Side-chain replacements in a minibinder against a Bacillota addiction module antitoxin

Target antitoxin: MFEIIATEQFEKDIKFYKRKKKFTNIDDDIDAIIEELEEGNLIGDELKGLELPSNEHSFKVRVANSNTNVGKSNGYRLIYYVVKDDLTIFLLTVYYKKEQEDITVREIVGLIEKYCMD

Starting minibinder, 64 residues: GLSTSAASRYFARRLRSALFFYERGLRRAARRAGRRGQPPDPREVRAIDERYVRAVRQLLRDAA

Computed backbone of the complex, before any changes:
């Protein structure tokens, strides 16, 4: 089983959507994703171009937003980072597609460096 | 920082994450109860508490 670690950025994103955007259902919307990851199911699309070591991977998961009644295509994007040798998954960030169209390789690498390395 | 500061950051990161999931669990339980006009189910709260205690115990074992 994988240990799931919420980064400070991920926590800040959740607070932002609940408090500023009033998306009070966000915890429920991402709960199934967290359960899949705890079981070791690396769901979503693997992100390319990150130049990670072979035991490290990053993924993007599309998540419906039940507060705005939009499906996965226009809902949230959850970005996570896997260190297979450590059986560890870091939740890097979550964003609502209507607020942020995409995330760059530089941004993802920056989050990994800031929150997932000593 | 000293080499021990890296170990301290590792422990703090894992503990903070365990607290995040604990608080998330309690907030979800409160929201479900609020929709019904009832206090949170004590069995659900106990399960959330026990999951947190288990996470902290594992963290302490890994640090040993």
């Amino acid at each position: 089983m994988f240990e799931i670690i919420a980064t400070e950025q991920f926590e800040k994103d959740i607070k932002f959507y609940k408090r500023k955007k009033k998306f009070t259902n966000i915890d429920d919307d991402i709960d199934a994703i967290i359960e899949e990851l705890e079981e070791g199911n690396l769901i979503g699309d693997e992100l390319k171009g990150l130049e990670l070591p072979s035991n490290e991977h990053s993924f993007k998961v599309r998540v419906a937003n039940s507060n705005t009644n939009v499906g996965k295509s226009n809902g949230y994007r959850l970005i996570y980072y896997v260190v297979k040798d450590d059986l560890t998954i870091f939740l890097l960030t979550v964003y609502y597609k209507k607020e942020q169209e995409d995330i760059t390789v530089r941004e993802i690498v920056g989050l990994i460096e800031k929150y997932c390395m000593d | 920082g000293l080499s021990t500061s890296a170990a301290s950051r590792y422990f703090a990161r894992r503990l903070r994450s365990a607290l995040f999931f604990y608080e998330r669990g309690l907030r979800r339980a409160a929201r479900r109860a609020g929709r019904r006009g009832q206090p949170p189910d004590p069995r659900e709260v106990r399960a959330i508490d026990e999951r947190y205690v288990r996470a902290v115990r594992q963290l302490l074992r890994d640090a040993a």

The site on the antitoxin combined strand residues (E3 to A6, F90 and L91) with helical ones, including E8, F10, E11, K18 and an acidic stretch from D27 to E38. Loops contributed T24, M117 and D118. Every structure and binding outcome here was computed, and none was measured.

The starting binder could not be placed reliably on the target. Each candidate was made from the best design so far and compared with it, and all replacements were in the binder.

F20W with F21D, both in helix 1, left predicted binding about the same. One aromatic side chain grew and its neighbour became acidic, but the binder still lacked a reliable pose, so the starting design stayed.

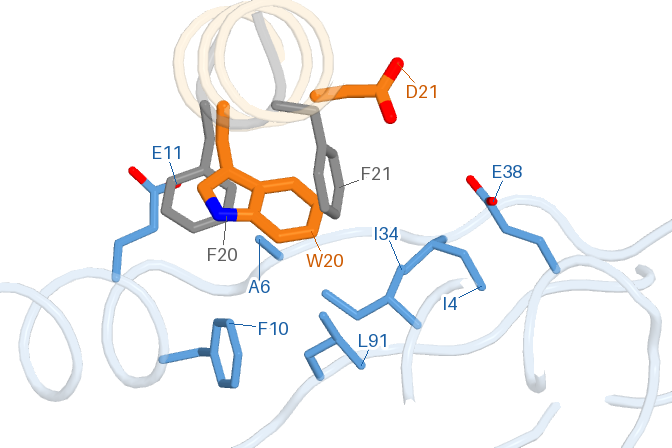
F20W and F21D near target I4, F10, I34 and L91, with old side chains gray, new ones orange and target residues blue. Each close-up shows one of several predicted models, with close polar atoms joined by dashes; the text goes by what most predictions agree on, which may be fewer bonds.

R13W and S17I, also in helix 1, weakened predicted binding. Both traded polar side chains for hydrophobic ones, though without a trustworthy pose no contact could explain the result.

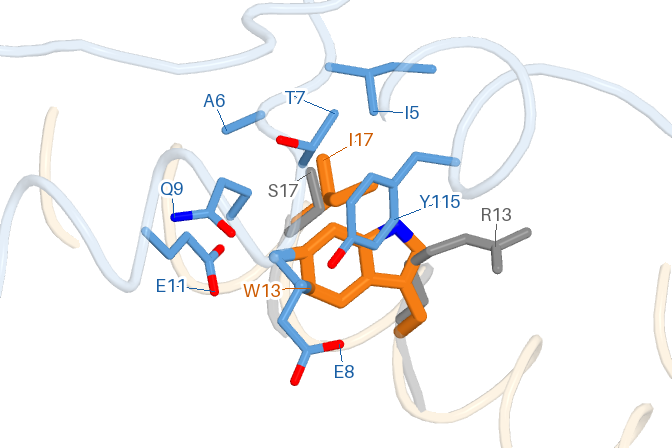
R13W and S17I near target I5, A6, E8 and Y115, with the old binder laid onto the new pose.

With S17F alone, predicted binding was weaker. A large ring replaced a small hydroxyl side chain, and the binder's placement remained uncertain.

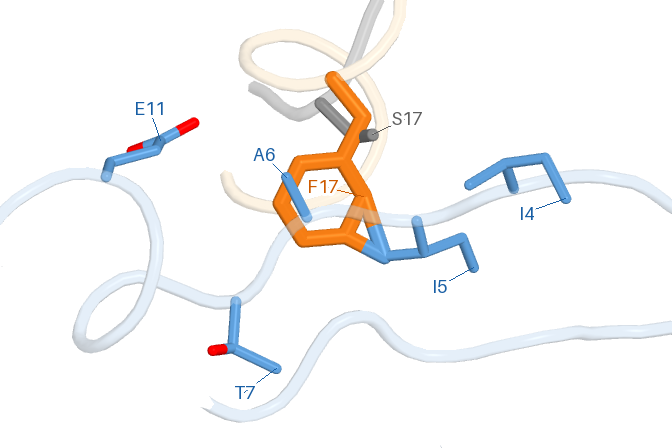
S17F beside target I4, I5, A6, T7 and E11.

Pairing F21V with R31Q in helix 1 gave weaker predicted binding. The candidate gave up an aromatic ring and a positive charge, and there was again no dependable interface to interpret.

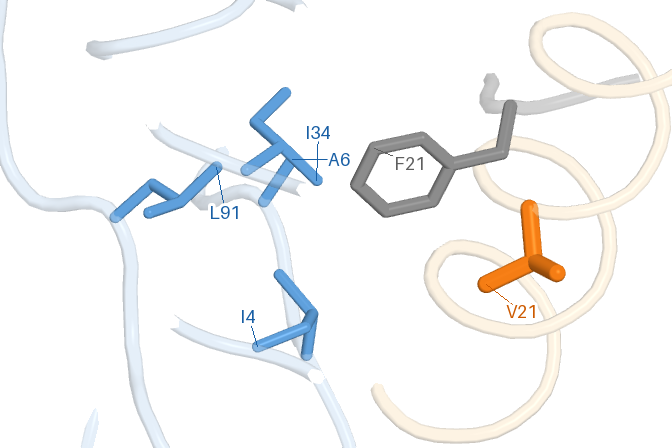
F21V with target I4, A6, I34 and L91.

Y22F in helix 1 and V53L in helix 2 made no appreciable difference to predicted binding. These conservative replacements left the pose unsettled and were not kept.

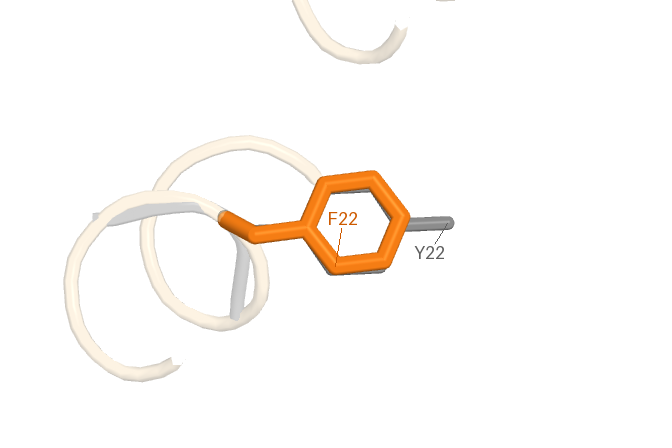
Y22F, with no target residue near enough to be drawn.

R24L, in helix 1, made predicted binding far stronger, and this became the best design so far. The binder now took a well-defined pose, with L24 resting against target D27. Arginine might seem the natural partner for an acidic helix, but that stretch of the target also carried I30 and I34. A compact hydrophobic side chain probably fitted between the helices more easily than a long charged one.

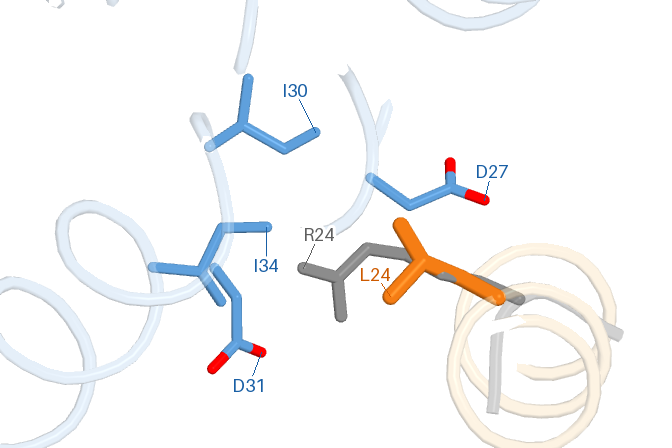
R24L among target D27, I30, D31 and I34.

After R31Y, further along helix 1, predicted binding was far weaker. The arginine had formed a salt bridge with target D28 and a hydrogen bond to the backbone of target T24, whereas tyrosine only hydrogen-bonded to target N25. Binder F21 and R28 also lost their packing on target L91 and D28, respectively. A positive charge here seemed to anchor this end of the helix.

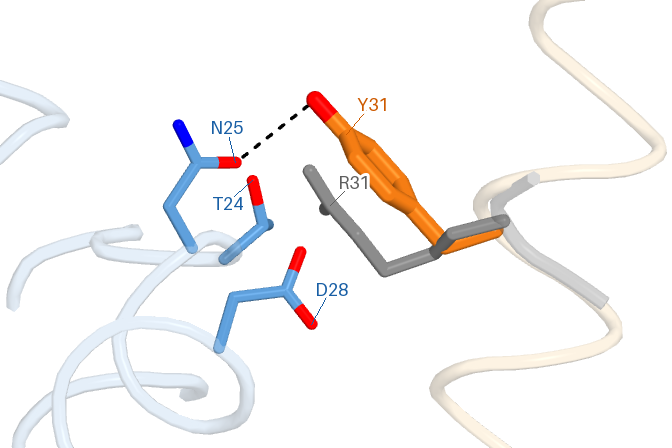
R31Y next to target T24, N25 and D28.

The replacement L24Q weakened predicted binding. Glutamine hydrogen-bonded to target D27, where leucine had packed, and binder R32 gained a salt bridge with target D28. However, binder R27 lost its bridge to target D27 and its contact with target K18. The new polar contacts apparently did not make up for the fit of a nonpolar side chain, and leucine stayed.

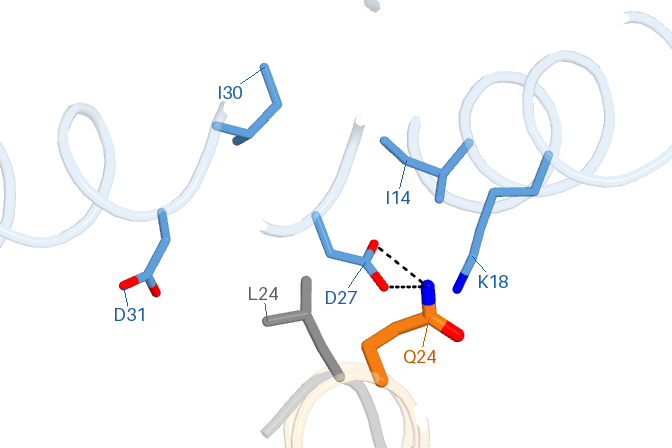
L24Q with target I14, K18, D27, I30 and D31.

S8R in helix 1 with R51K in helix 2 strengthened predicted binding, and both were carried forward. Position 8 had no consistent contact with the target before or after, and K51 kept arginine's salt bridge with target E38. The gains appeared elsewhere: binder R9 paired with target D118, while binder Y10 and R14 settled against target I5 and E3, respectively. The effect may have been indirect, and neither replacement could be credited alone.

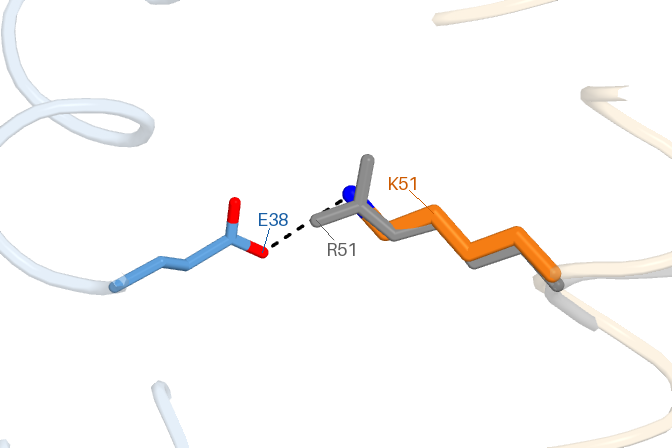
R51K beside target E38.

Combining R28K in helix 1 with the reversal K51R led to weaker predicted binding. Binder R28 had bridged to target D28 and D31, but lysine kept only the D31 bridge, perhaps because its amine could not span acids as a broad guanidinium group can. Position 51 still paired with target E38. Binder Y10, R14 and S17 also lost contacts along the target strand, and the cost could not be divided between the replacements.

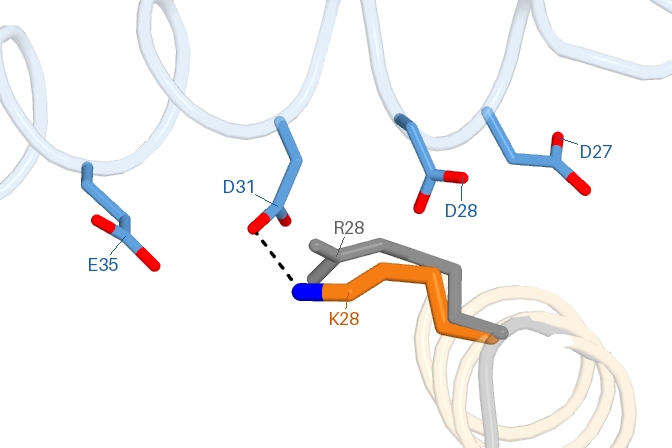
R28K facing target D27, D28, D31 and E35.

Y10R in helix 1 and L59I in helix 2 produced stronger predicted binding, and both entered the best design so far. Tyrosine had lain against target I5 and F90. Arginine instead formed a salt bridge with target D118, which binder R9 gave up, and binder R13 shifted its packing from target Y115 to F90. Position 59 went from grazing target E3 to having no lasting contact. The rearrangement around position 10 offered a plausible explanation, but Y10R was not tested alone.

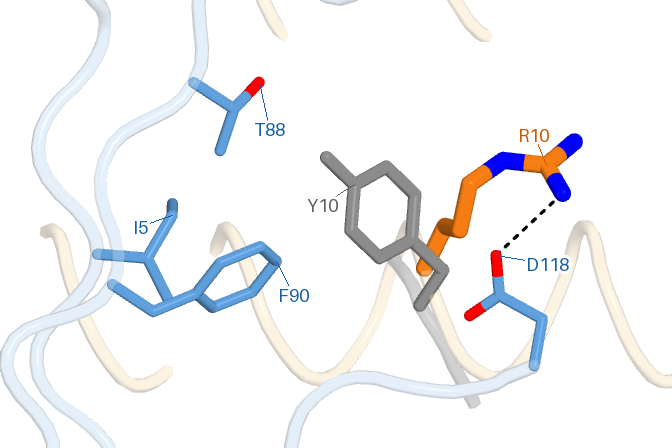
Y10R with target I5, T88, F90 and D118.

With R16S and R27Y in helix 1, predicted binding became weaker. Serine hydrogen-bonded to target E11 but lost arginine's packing there and its salt bridge with target E8. Tyrosine lay against target K18 and D27, removing a like-charge pairing with the former but also a salt bridge with the latter. Binder F21 lost touch with target I34 as well. The lost charge pairs probably outweighed any relief from repulsion.

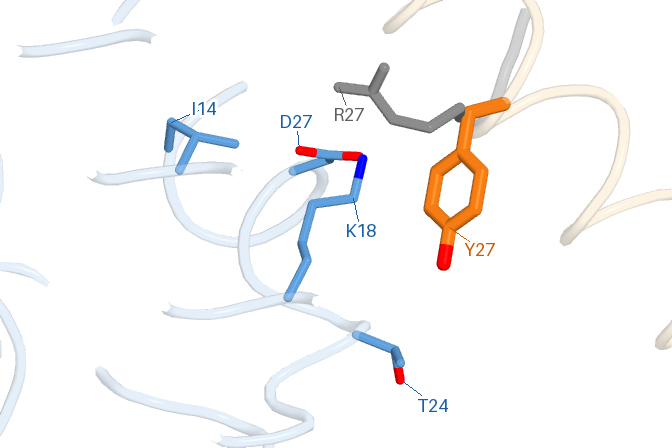
R27Y near target I14, K18, T24 and D27.

The candidate carrying R10V and R28K was predicted to bind more weakly. Valine only brushed target D118, where arginine had made a salt bridge, and binder A6 lost its contact there too. K28 again held target D31 but not D28. Binder R31 exchanged its contacts with target N25 for a bridge to target D27. Each replacement removed a charge pair, so either could have been responsible.

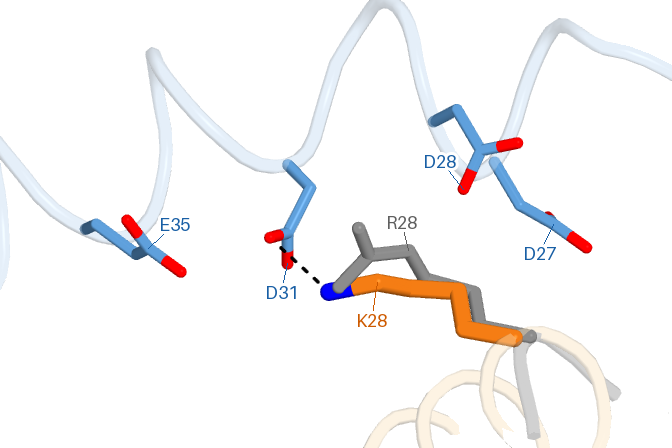
R28K alongside target D27, D28, D31 and E35.

R13Y together with S17L made predicted binding far weaker, and the binder could no longer be placed reliably. Binder R13 had rested on target I5 and F90 while pairing with D118. Binder S17 had hydrogen-bonded to the backbone of target I4 and A6. Leucine cannot make those side-chain bonds and may have crowded the strand, which would fit the earlier isoleucine and phenylalanine results, although losing R13 may also have mattered.

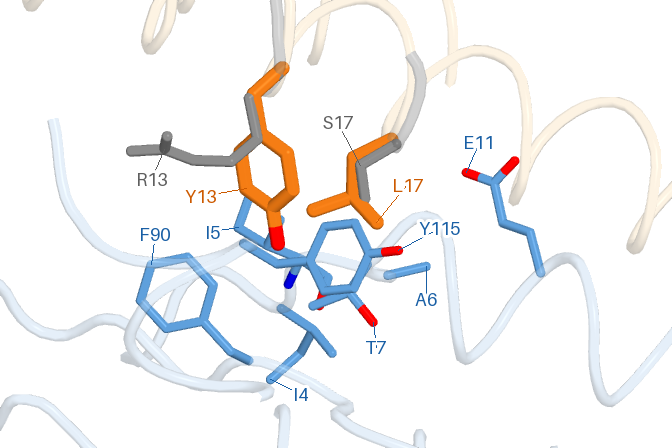
R13Y and S17L near target I4, I5, A6 and F90, with the variant laid onto the earlier design's pose.

F20R resulted in weaker predicted binding and a different pose. The phenyl ring had sat against target A6, F10 and E11, whereas arginine paired with target E3 and leaned on I5. The original patch probably needed a nonpolar ring, and a salt bridge elsewhere did not compensate.

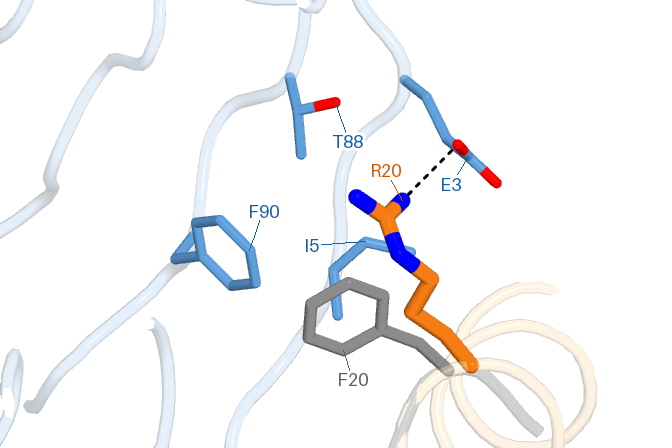
F20R with target E3, I5, T88 and F90, with the old binder laid onto the new pose.

One position along, F21L weakened predicted binding. Phenylalanine had reached target I4, A6, I34 and L91, spanning strands and helix, while leucine touched only I4. Binder R13, R14 and R28 also lost some packing. Hydrophobicity alone seemed insufficient without the ring's reach.

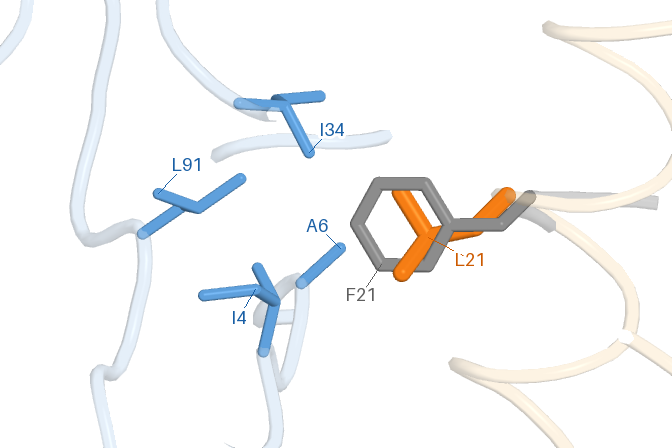
F21L amid target I4, A6, I34 and L91.

When R16T was combined with L24R, predicted binding was far weaker. Threonine lost the salt bridge with target E8 and scarcely reached E11. R24 formed salt bridges with target D27 and D31 but lacked the contact that leucine by then made with target I30, and binder R27, R28 and R31 each lost some packing. This agreed with the earlier preference for leucine at position 24, though R16T may have shared the cost.

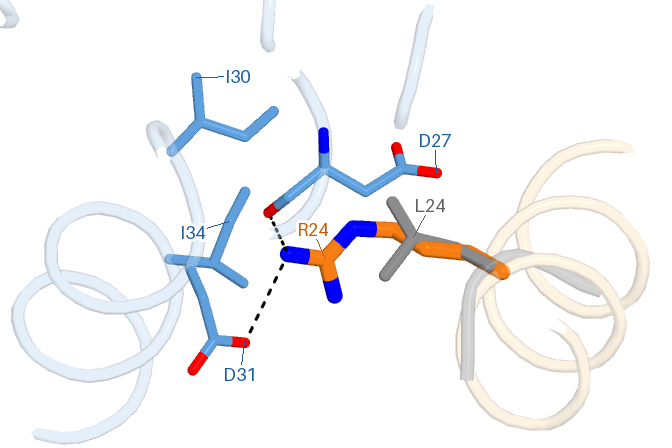
L24R against target D27, I30, D31 and I34.

F20I plus F21L gave weaker predicted binding. Binder I20 kept target A6 and E11 but lost F10, and binder L21 kept target I4 and A6 but lost I34 and L91. Binder E23 also came close to the like-charged target E11. The smaller aliphatic side chains appeared to leave the hydrophobic patch underfilled.

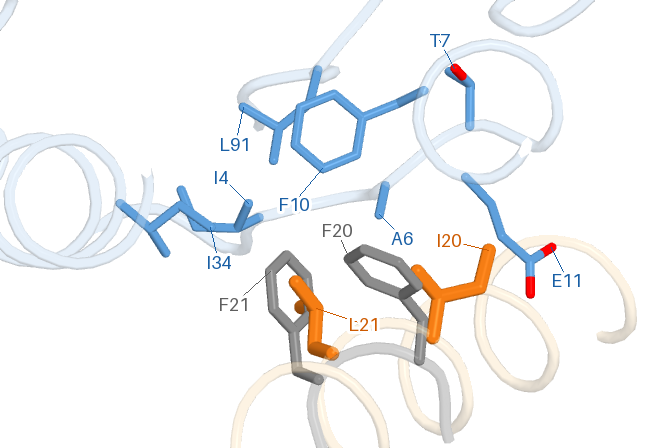
F20I and F21L with target I4, A6, F10, E11, I34 and L91.

The best design overall carried S8R, Y10R, R24L, R51K and L59I, with a confidently modelled interface and far stronger predicted binding than the start.

Its sequence: GLSTSAARRRFARRLRSALFFYELGLRRAARRAGRRGQPPDPREVRAIDEKYVRAVRQILRDAA

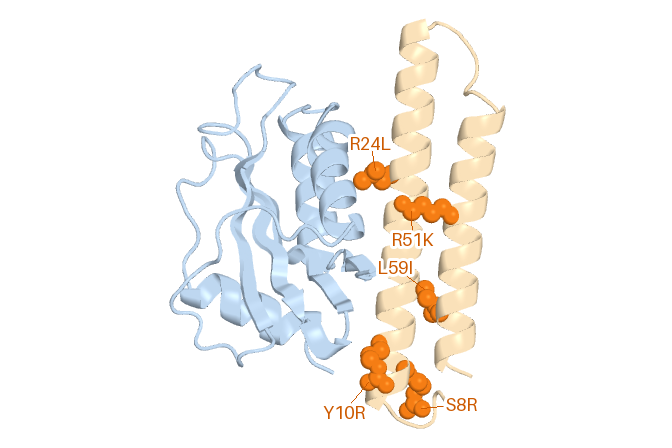
The whole final complex, with the target pale blue, the binder pale orange and side chains that differ from the start as orange spheres.

The predictions favored a binder whose first helix presented a hydrophobic centre flanked by arginines. In the centre, they favored phenylalanine at 20 against target A6 and F10, phenylalanine at 21 reaching target I4, I34 and L91, and leucine at 24 against target D27 and I30. Beside these, a small serine at 17 hydrogen-bonded to the backbone of the target strand.

On the flanks, the favored design paired binder R10 and R13 with target D118, R14 with target E3, R16 with target E8, and R27, R28 and R31 with target D27, D28 and D31. From helix 2, K51 met target E38. Of these charges, only R31 was tested by itself. The predictions disfavored bulk at 17, smaller or charged replacements for the two phenylalanines in the posed binder, loss of the flanking salt bridges, and polar or charged residues at 24, even when they made new bonds to the target.